Substitutions in a minibinder against a PqqD family peptide chaperone

The target, the HPr-rel-A system PqqD family peptide chaperone from Chromatium okenii: MHIWRIHSKQSLHWKHWSEQSALYQVDSGETHFLNPLGVVILMQLEANSSNLDQLCERVATEFDCPIDDNLRNQVAASLMRFDELGLVQCQHNEDVIA

The starting design, a minibinder of 87 residues: MARKIIIRIFNIGGVFIVLLRFDNESLAFLAELTQDPDGVIFSFRSNIEDEEDKKRFRKFKEENEDEVFDALYEAKKEYERLKKELQ

Computed backbone of the complex, before any changes:
């Protein structure tokens, strides 16, 4: 089971306008502008780490939309991009008890 | 009074470079713009290699956060406008 979490919570500084959001990552010195899905994903992970399924449930609730393969694919793709940018990290946890 | 933040965007060989110049500083920095193919993320990255210069620019950004965010938002909008015109 893969658990997603914010890489460093203290390093993220948010800015919100009426139609756009951005964040500054202190560790990298980079600034990223995000669509609404990305904002929700990162804010949910700031609150709690989670696996992909849990995150999709939280995202679907926020947007009042169904959980389907399209949503799952979009969330997974966003997580991979955030991982490449150093914003999130994936921890592979295996259950030793079946 | 403090001078405004001046934004210049250059298209050099198909690469878009953003120059930010701040009224209370005699220096500027360059940020390379990148955009995901589907538009999910738009990023400003710096090509600064010198570690002391990196620290100086990070400190400036943190001391002027709102002004830097607003300047980068304007730069993103201008880049999108210019990219649309080139297509």
């Amino acid at each position: 089971m893969h658990i997603w979490r914010i890489h460093s919570k203290q390093s993220l500084h948010w800015k919100h306008w009426s139609e756009q959001s951005a964040l500054y990552q202190v560790d990298s010195g980079e600034t990223h502008f995000l669509n609404p899905l990305g904002v929700v994903i990162l804010m949910q992970l700031e609150a709690n780490s989670s696996n992909l399924d849990q995150l999709c449930e939280r995202v679907a609730t926020e947007f009042d939309c169904p959980i389907d393969d399209n949503l799952r694919n979009q969330v997974a793709a966003s997580l991979m991009r955030f991982d490449e940018l150093g914003l999130v990290q994936c921890q592979h946890n295996e259950d030793v008890i079946a | 009074m403090a001078r405004k933040i001046i934004i210049r965007i250059f298209n050099i060989g198909g690469v878009f470079i953003v120059l930010l110049r701040f009224d209370n500083e005699s220096l500027a920095f360059l940020a390379e713009l990148t955009q995901d193919p589907d538009g999910v993320i738009f990023s400003f990255r710096s090509n600064i290699e010198d570690e002391e210069d990196k620290k100086r620019f990070r400190k400036f950004k943190e001391e002027n956060e709102d002004e830097v965010f607003d300047a980068l938002y304007e730069a993103k909008k201008e880049y999108e406008r210019l990219k649309k015109e080139l297509q």

The site centers on a target strand running from Gly29 to Leu34, which pairs with the binder's fourth strand through backbone hydrogen bonds. On one side, the binder's two helices cover a sheet face bearing target His13, Lys15, Trp17, Tyr24 and Phe33. On the other, binder Ile41 and the preceding loop meet target Arg81, Phe82 and Leu85 on a helix. Every structure and binding outcome here is a prediction, with no experimental measurement behind it.

Step 1 makes D38E and D66N in the starting design, which is the running best until a variant improves on it. Binder Asp38 and Asp66 form salt bridges with target Arg81 and Lys15, respectively. Predicted binding is about the same, and neither substitution is kept. Glu38 has no steady partner, while Asn66 hydrogen bonds to Lys15, suggesting that neither salt bridge is essential.

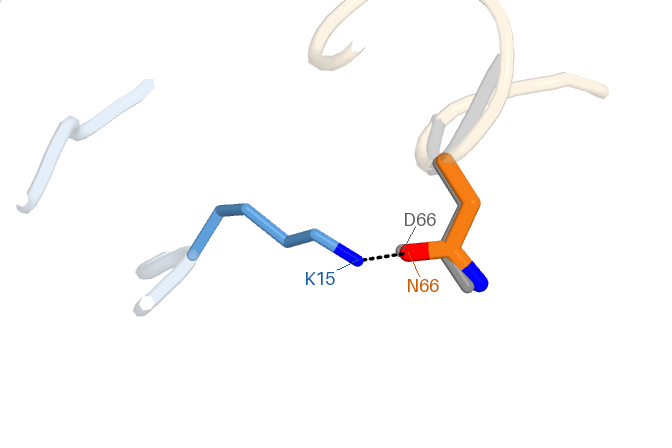
D66N beside target Lys15, with the old side chain in gray, the new one in orange and the target in blue. Only one of the repeated predictions is pictured each time, with dashes for its possible hydrogen bonds; the text counts only contacts that most of the models share.

Step 2 combines F42W, R58N and F69I. Binder Phe42 pairs with the backbone of target Phe33, Arg58 bonds to that of target Ser28, and Phe69 lies among target Trp14, Lys15, Trp17, Ala22, Leu23, Tyr24 and Thr31. The variant is predicted to bind worse. Trp42 preserves the pairing, but Asn58 loses its bond and Ile69 reaches only Trp17. A small branched side chain probably covers this broad patch poorly.

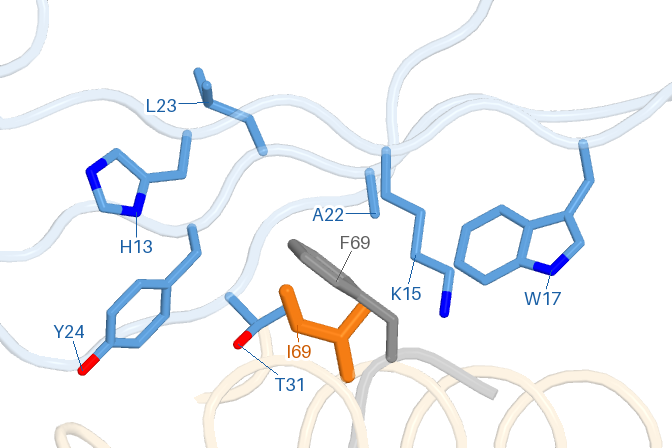
F69I among target residues including Trp17, Tyr24 and Thr31.

Step 3 tries E62Y, E65V and K76L. Binder Glu62 rests on target Tyr24, Glu65 hydrogen bonds to target His13, and Lys76 bonds to target Gln20 while lying against Phe33. This design is predicted to bind far worse. Tyr62 and Val65 only graze the target, and Leu76 retains just the Phe33 contact. The lost hydrogen bonds, including one from binder Val40 to target Asn35, may explain the drop.

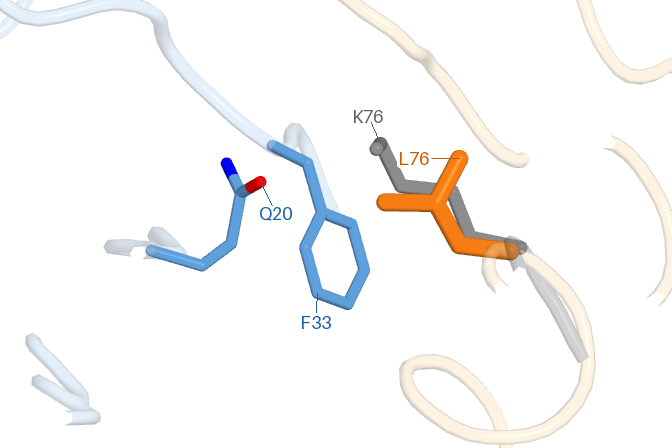
K76L with target Gln20 and Phe33.

In step 4 the substitutions are F44K and E62V. Binder Phe44 pairs with the backbone of target Thr31 and leans on Phe33, while Glu62 touches target Tyr24. Far worse binding is predicted. Neither new residue holds a contact, and binder Ser43 loses its bond to target His32. Replacing a ring with a charge plausibly unsettles the paired strand.

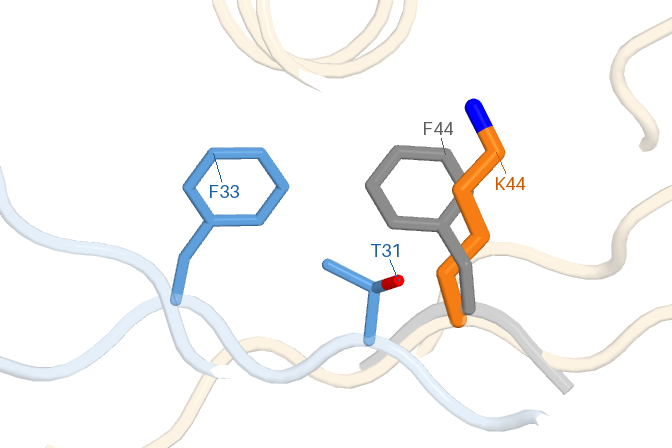
F44K with target Thr31 and Phe33.

Step 5 introduces D36Y and E65H, where binder Asp36 forms a salt bridge with target Arg81 and Glu65 bonds to target His13. The result is predicted to bind worse. Tyr36 lies against target Arg81 and Leu85, and His65 against His13 and Tyr24. The added packing apparently does not repay the lost polar interactions.

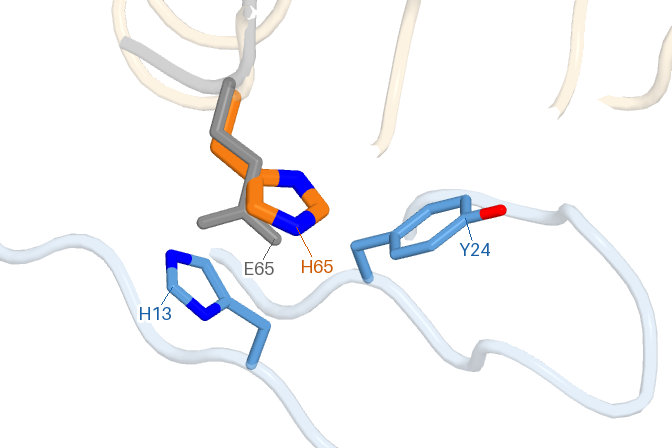
E65H with target His13 and Tyr24.

Step 6 pairs F42D with Y73W. Binder Phe42 shares backbone bonding with target Phe33, and Tyr73 touches target Trp17, Gln20 and Phe33. The variant is predicted to bind far worse. It cannot be placed reliably on the target, so there are no contacts to explain why.

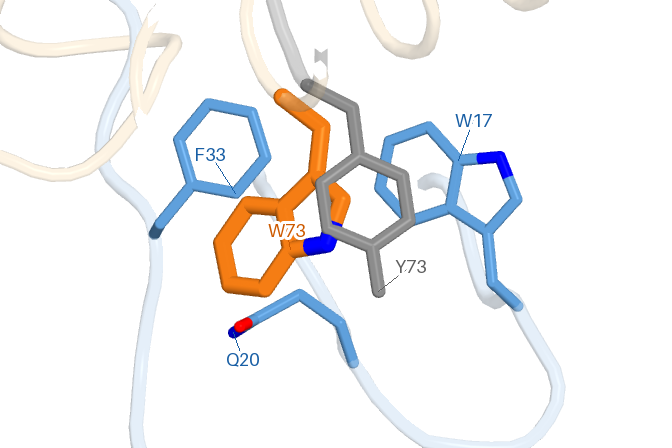
Y73W, with the variant laid onto the earlier design's pose, near target Trp17, Gln20 and Phe33.

Step 7 repeats Y73W, now with I41V. Binder Ile41 sits among target His32, Leu34, Arg81, Phe82 and Leu85. Predicted binding is essentially unchanged. Val41 keeps all those neighbors but Arg81, and Trp73 keeps the tyrosine's partners. Since tryptophan is tolerated here, the charge that F42D puts in the pairing strand is the likelier cause of the previous result.

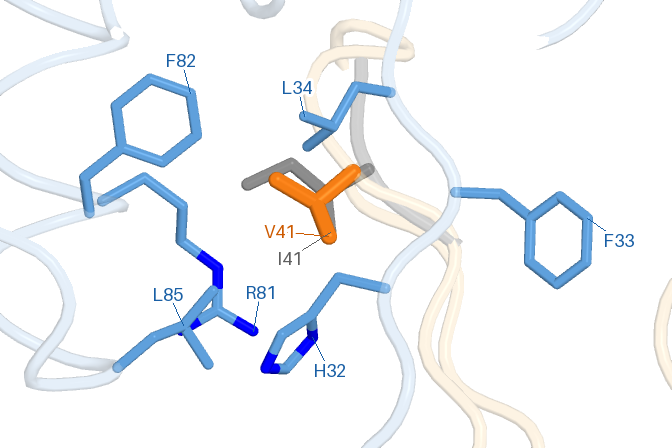
I41V among target residues including His32, Leu34, Phe82 and Leu85.

Step 8 makes R45Y, D66W and D70L. Binder Arg45 and Asp66 form salt bridges with target Glu30 and Lys15, and Asp70 hydrogen bonds to target Trp17. The prediction is for far worse binding, and no dependable arrangement of the complex emerges. Removing these polar partners together may be too costly, though no single substitution can be blamed.

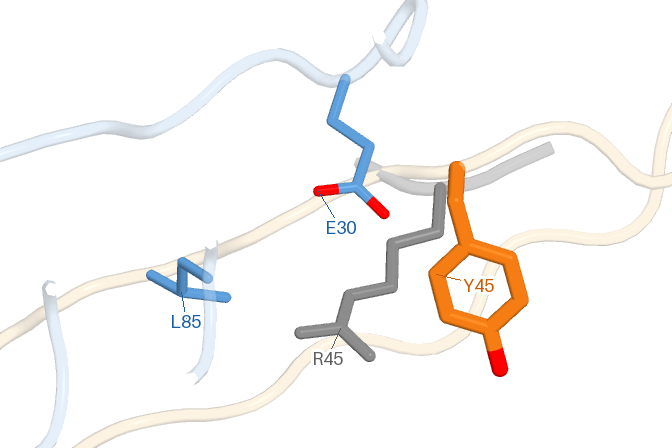
R45Y with target Glu30 and Leu85.

Step 9 brings D38N and L72V. Binder Asp38 pairs with target Arg81, and Leu72 covers target Thr31 and Phe33. This variant is predicted to bind worse. Val72 no longer reaches Thr31, Asn38 moves to target Ala77 and Ser78, and binder Ile41 leaves target Phe82 and Leu85. Thinner packing on both sides of the strand is a likely cause.

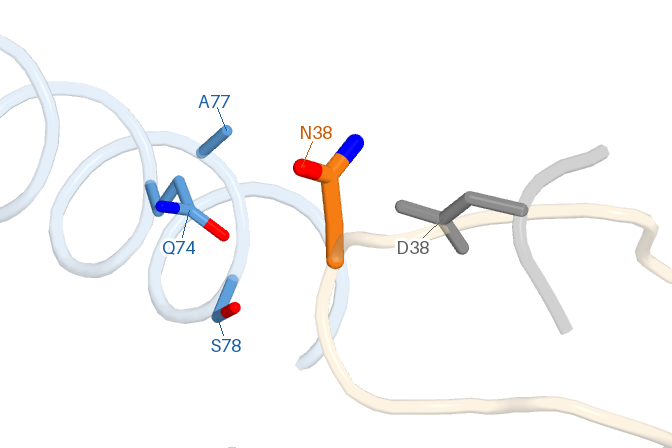
D38N, with the old binder laid onto the new pose, near target Gln74, Ala77 and Ser78.

Step 10 applies E62R, E65Q and F69M to the binder residues that meet target Tyr24, His13 and the broad sheet patch, respectively. Binding is predicted to be worse. Arg62 only brushes Tyr24, Gln65 touches His13 and Tyr24 without the hydrogen bond, and Met69 misses target Trp14 and Thr31. A flexible chain may be an incomplete substitute for the flat ring.

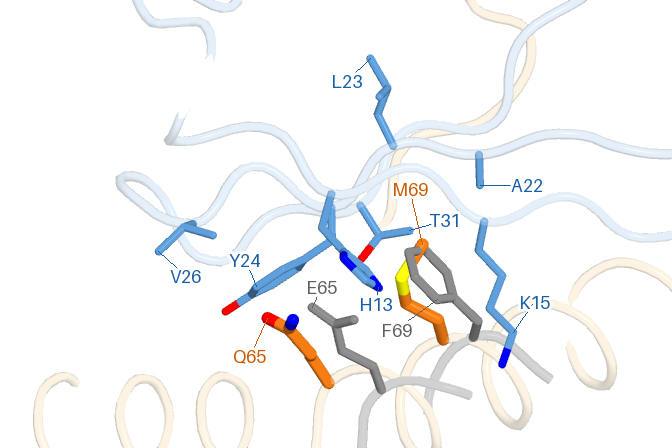
F69M and E65Q with target residues including His13, Lys15 and Tyr24.

Step 11 replaces binder phenylalanines through F42W, F44H and F69L. The first two pair with the target strand, and the third covers the sheet patch. The design is predicted to bind far worse. Backbone pairing survives and Trp42 gains packing against target Phe33, but His44 loses it, and Leu69 gives up target Trp14, Ala22 and Leu23. Strand pairing alone seems insufficient.

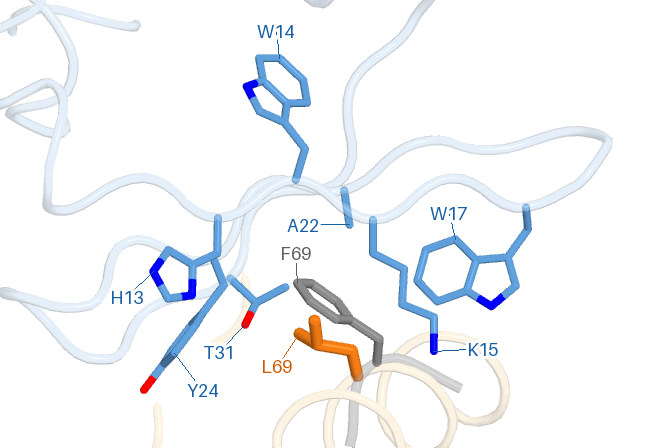
F69L among target residues including Trp14, Trp17, Ala22 and Tyr24.

Step 12 tests F42V and Y73L, at the binder's backbone link to target Phe33 and its contact with target Trp17, Gln20 and Phe33. Predicted binding holds level, so the starting design remains the running best. Both new residues preserve those contacts, which suggests that neither position needs a ring.

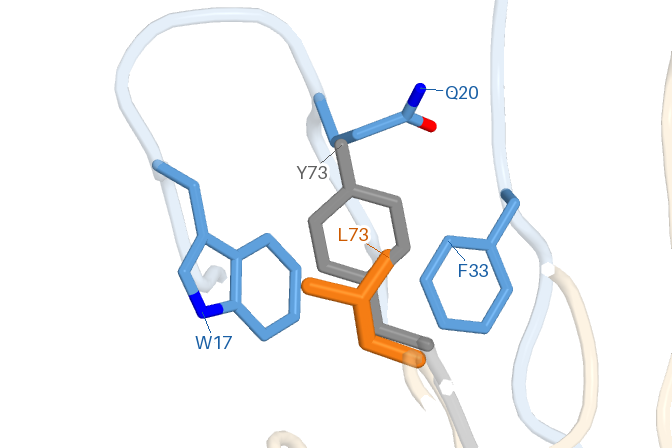
Y73L with target Trp17, Gln20 and Phe33.

Step 13 combines D66A and F69W. Binder Asp66 pairs with target Lys15, at the edge of the patch under Phe69. Far worse binding is predicted. Ala66 makes no lasting contact, and although Trp69 covers most of the patch, binder Glu65 loses target His13 and Lys61 loses its bond to target Gly29. The larger ring may push its neighbors out of position.

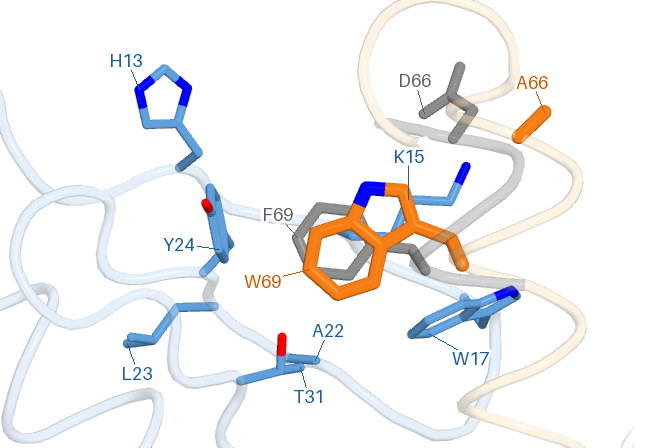
F69W and D66A with target residues including His13, Lys15, Trp17 and Tyr24.

Step 14 joins V40T to Y73L. Binder Val40 bonds to target Asn35 through the backbone, and Tyr73 meets target Trp17, Gln20 and Phe33. The variant is predicted to bind better and becomes the running best. Thr40 keeps the bond and also packs against Asn35, while Leu73 keeps the tyrosine's partners. A small polar residue may suit the neighboring amide. Step 12 points toward V40T as the contributor but does not isolate it.

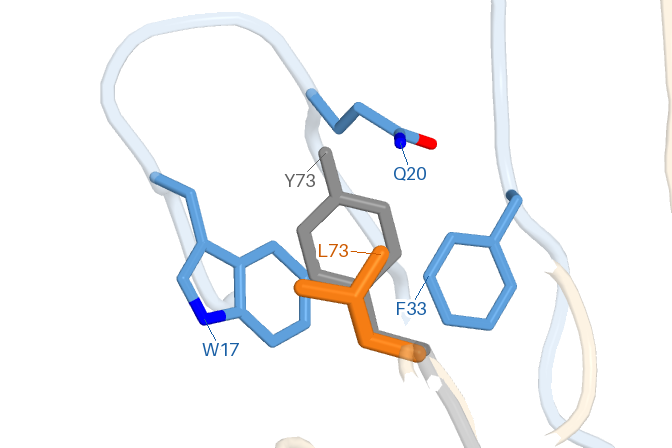
Y73L beside target Trp17, Gln20 and Phe33.

Step 15 makes T40S, K61F and L72M. Binder Thr40 contacts target Asn35, Lys61 touches target Tyr24 and bonds to the Gly29 backbone, and Leu72 covers target Thr31 and Phe33. Better binding is predicted, and all three are carried forward. Ser40 keeps only the backbone bond, Phe61 keeps only Tyr24, and Met72 retains both partners. Binder Phe42, Ser46 and Arg58 gain contacts with target Phe33, Glu30 and Val26, respectively, while Phe69 loses target Leu23 and Leu73 loses target Gln20. Aromatic packing on Tyr24 and a small resettling of the binder could both contribute.

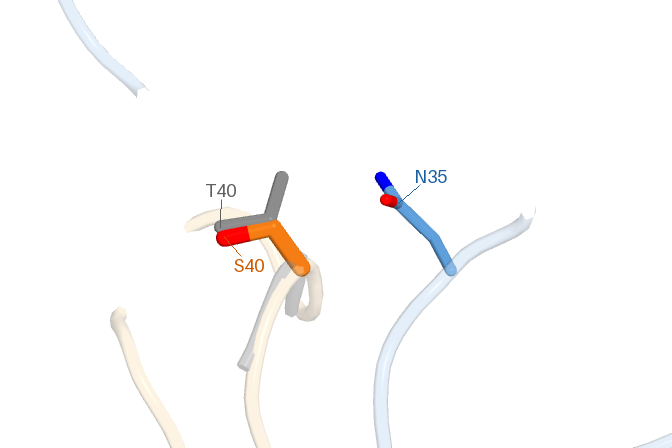
T40S with target Asn35.

Step 16 introduces F57Y and E62L. Binder Phe57 skims target Tyr24 and Gly29, and Glu62 now rests on target His13. This design is predicted to bind better and takes over as the running best. Tyr57 remains peripheral, whereas Leu62 spans His13 and Tyr24. Nonpolar packing against both rings is a plausible reason, although the substitutions are not separated. Tyrosine and valine made little or no contact from position 62 in earlier designs, so shape and surroundings probably matter too.

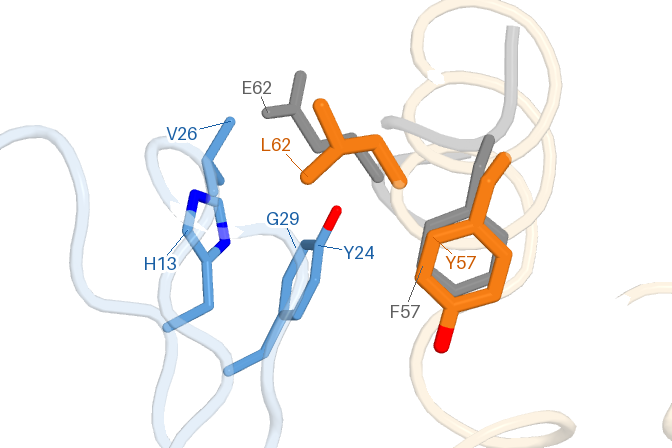
E62L and F57Y with target His13, Tyr24, Val26 and Gly29.

Step 17 tries I7A and S46Q. Binder Ile7 has no regular target contact, and Ser46 makes a backbone hydrogen bond with target Glu30. Predicted binding scarcely moves, and neither is kept. Gln46 retains the bond and adds contact with target Gly29, to no apparent benefit, while Ala7 stays out of the interface.

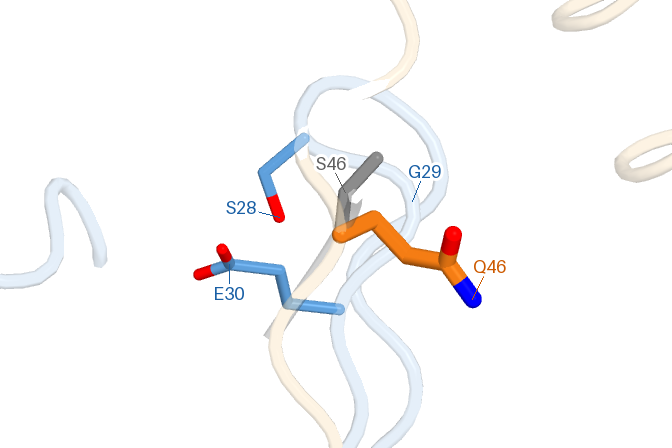
S46Q with target Ser28, Gly29 and Glu30.

The overall best is the design from step 16, carrying V40S, F57Y, K61F, E62L, L72M and Y73L. It is predicted to bind far better than the start, with a confidently modelled interface.

Its sequence: MARKIIIRIFNIGGVFIVLLRFDNESLAFLAELTQDPDGSIFSFRSNIEDEEDKKRYRKFFLENEDEVFDAMLEAKKEYERLKKELQ

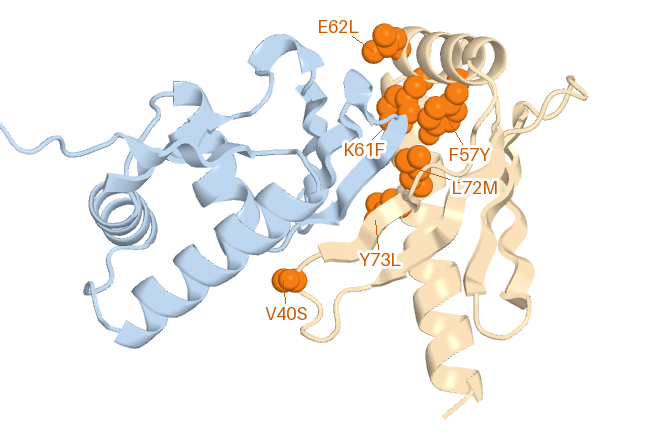
The whole final complex, with the target in pale blue, the binder in pale orange and the side chains that differ from the start as orange spheres.

Against this target, the predictions favor a binder whose positions 40, 42 and 44 pair with the backbone of target Asn35, Phe33 and Thr31. Position 40 does well with serine or threonine, 41 with a branched nonpolar residue facing target Leu34, Phe82 and Leu85, and 44 with phenylalanine against target Phe33. Position 42 accepts phenylalanine or valine, while charge at 42 or 44 appears only in designs predicted to bind far worse.

On the binder's helices, the predictions favor keeping Phe69, since every variant replacing it fares worse, though always alongside other substitutions. Around it they favor nonpolar cover: Phe61 and Leu62 on target Tyr24, a side chain at 72 long enough to reach target Thr31, and leucine or a ring at 73. They also favor retaining the polar rim, with binder Asp36, Arg45, Glu65, Asp66, Asp70 and Lys76 facing target Arg81, Glu30, His13, Lys15, Trp17 and Gln20, respectively. A conservative change such as D66N is tolerated, but trading these residues for hydrophobic ones consistently accompanies weaker predicted binding.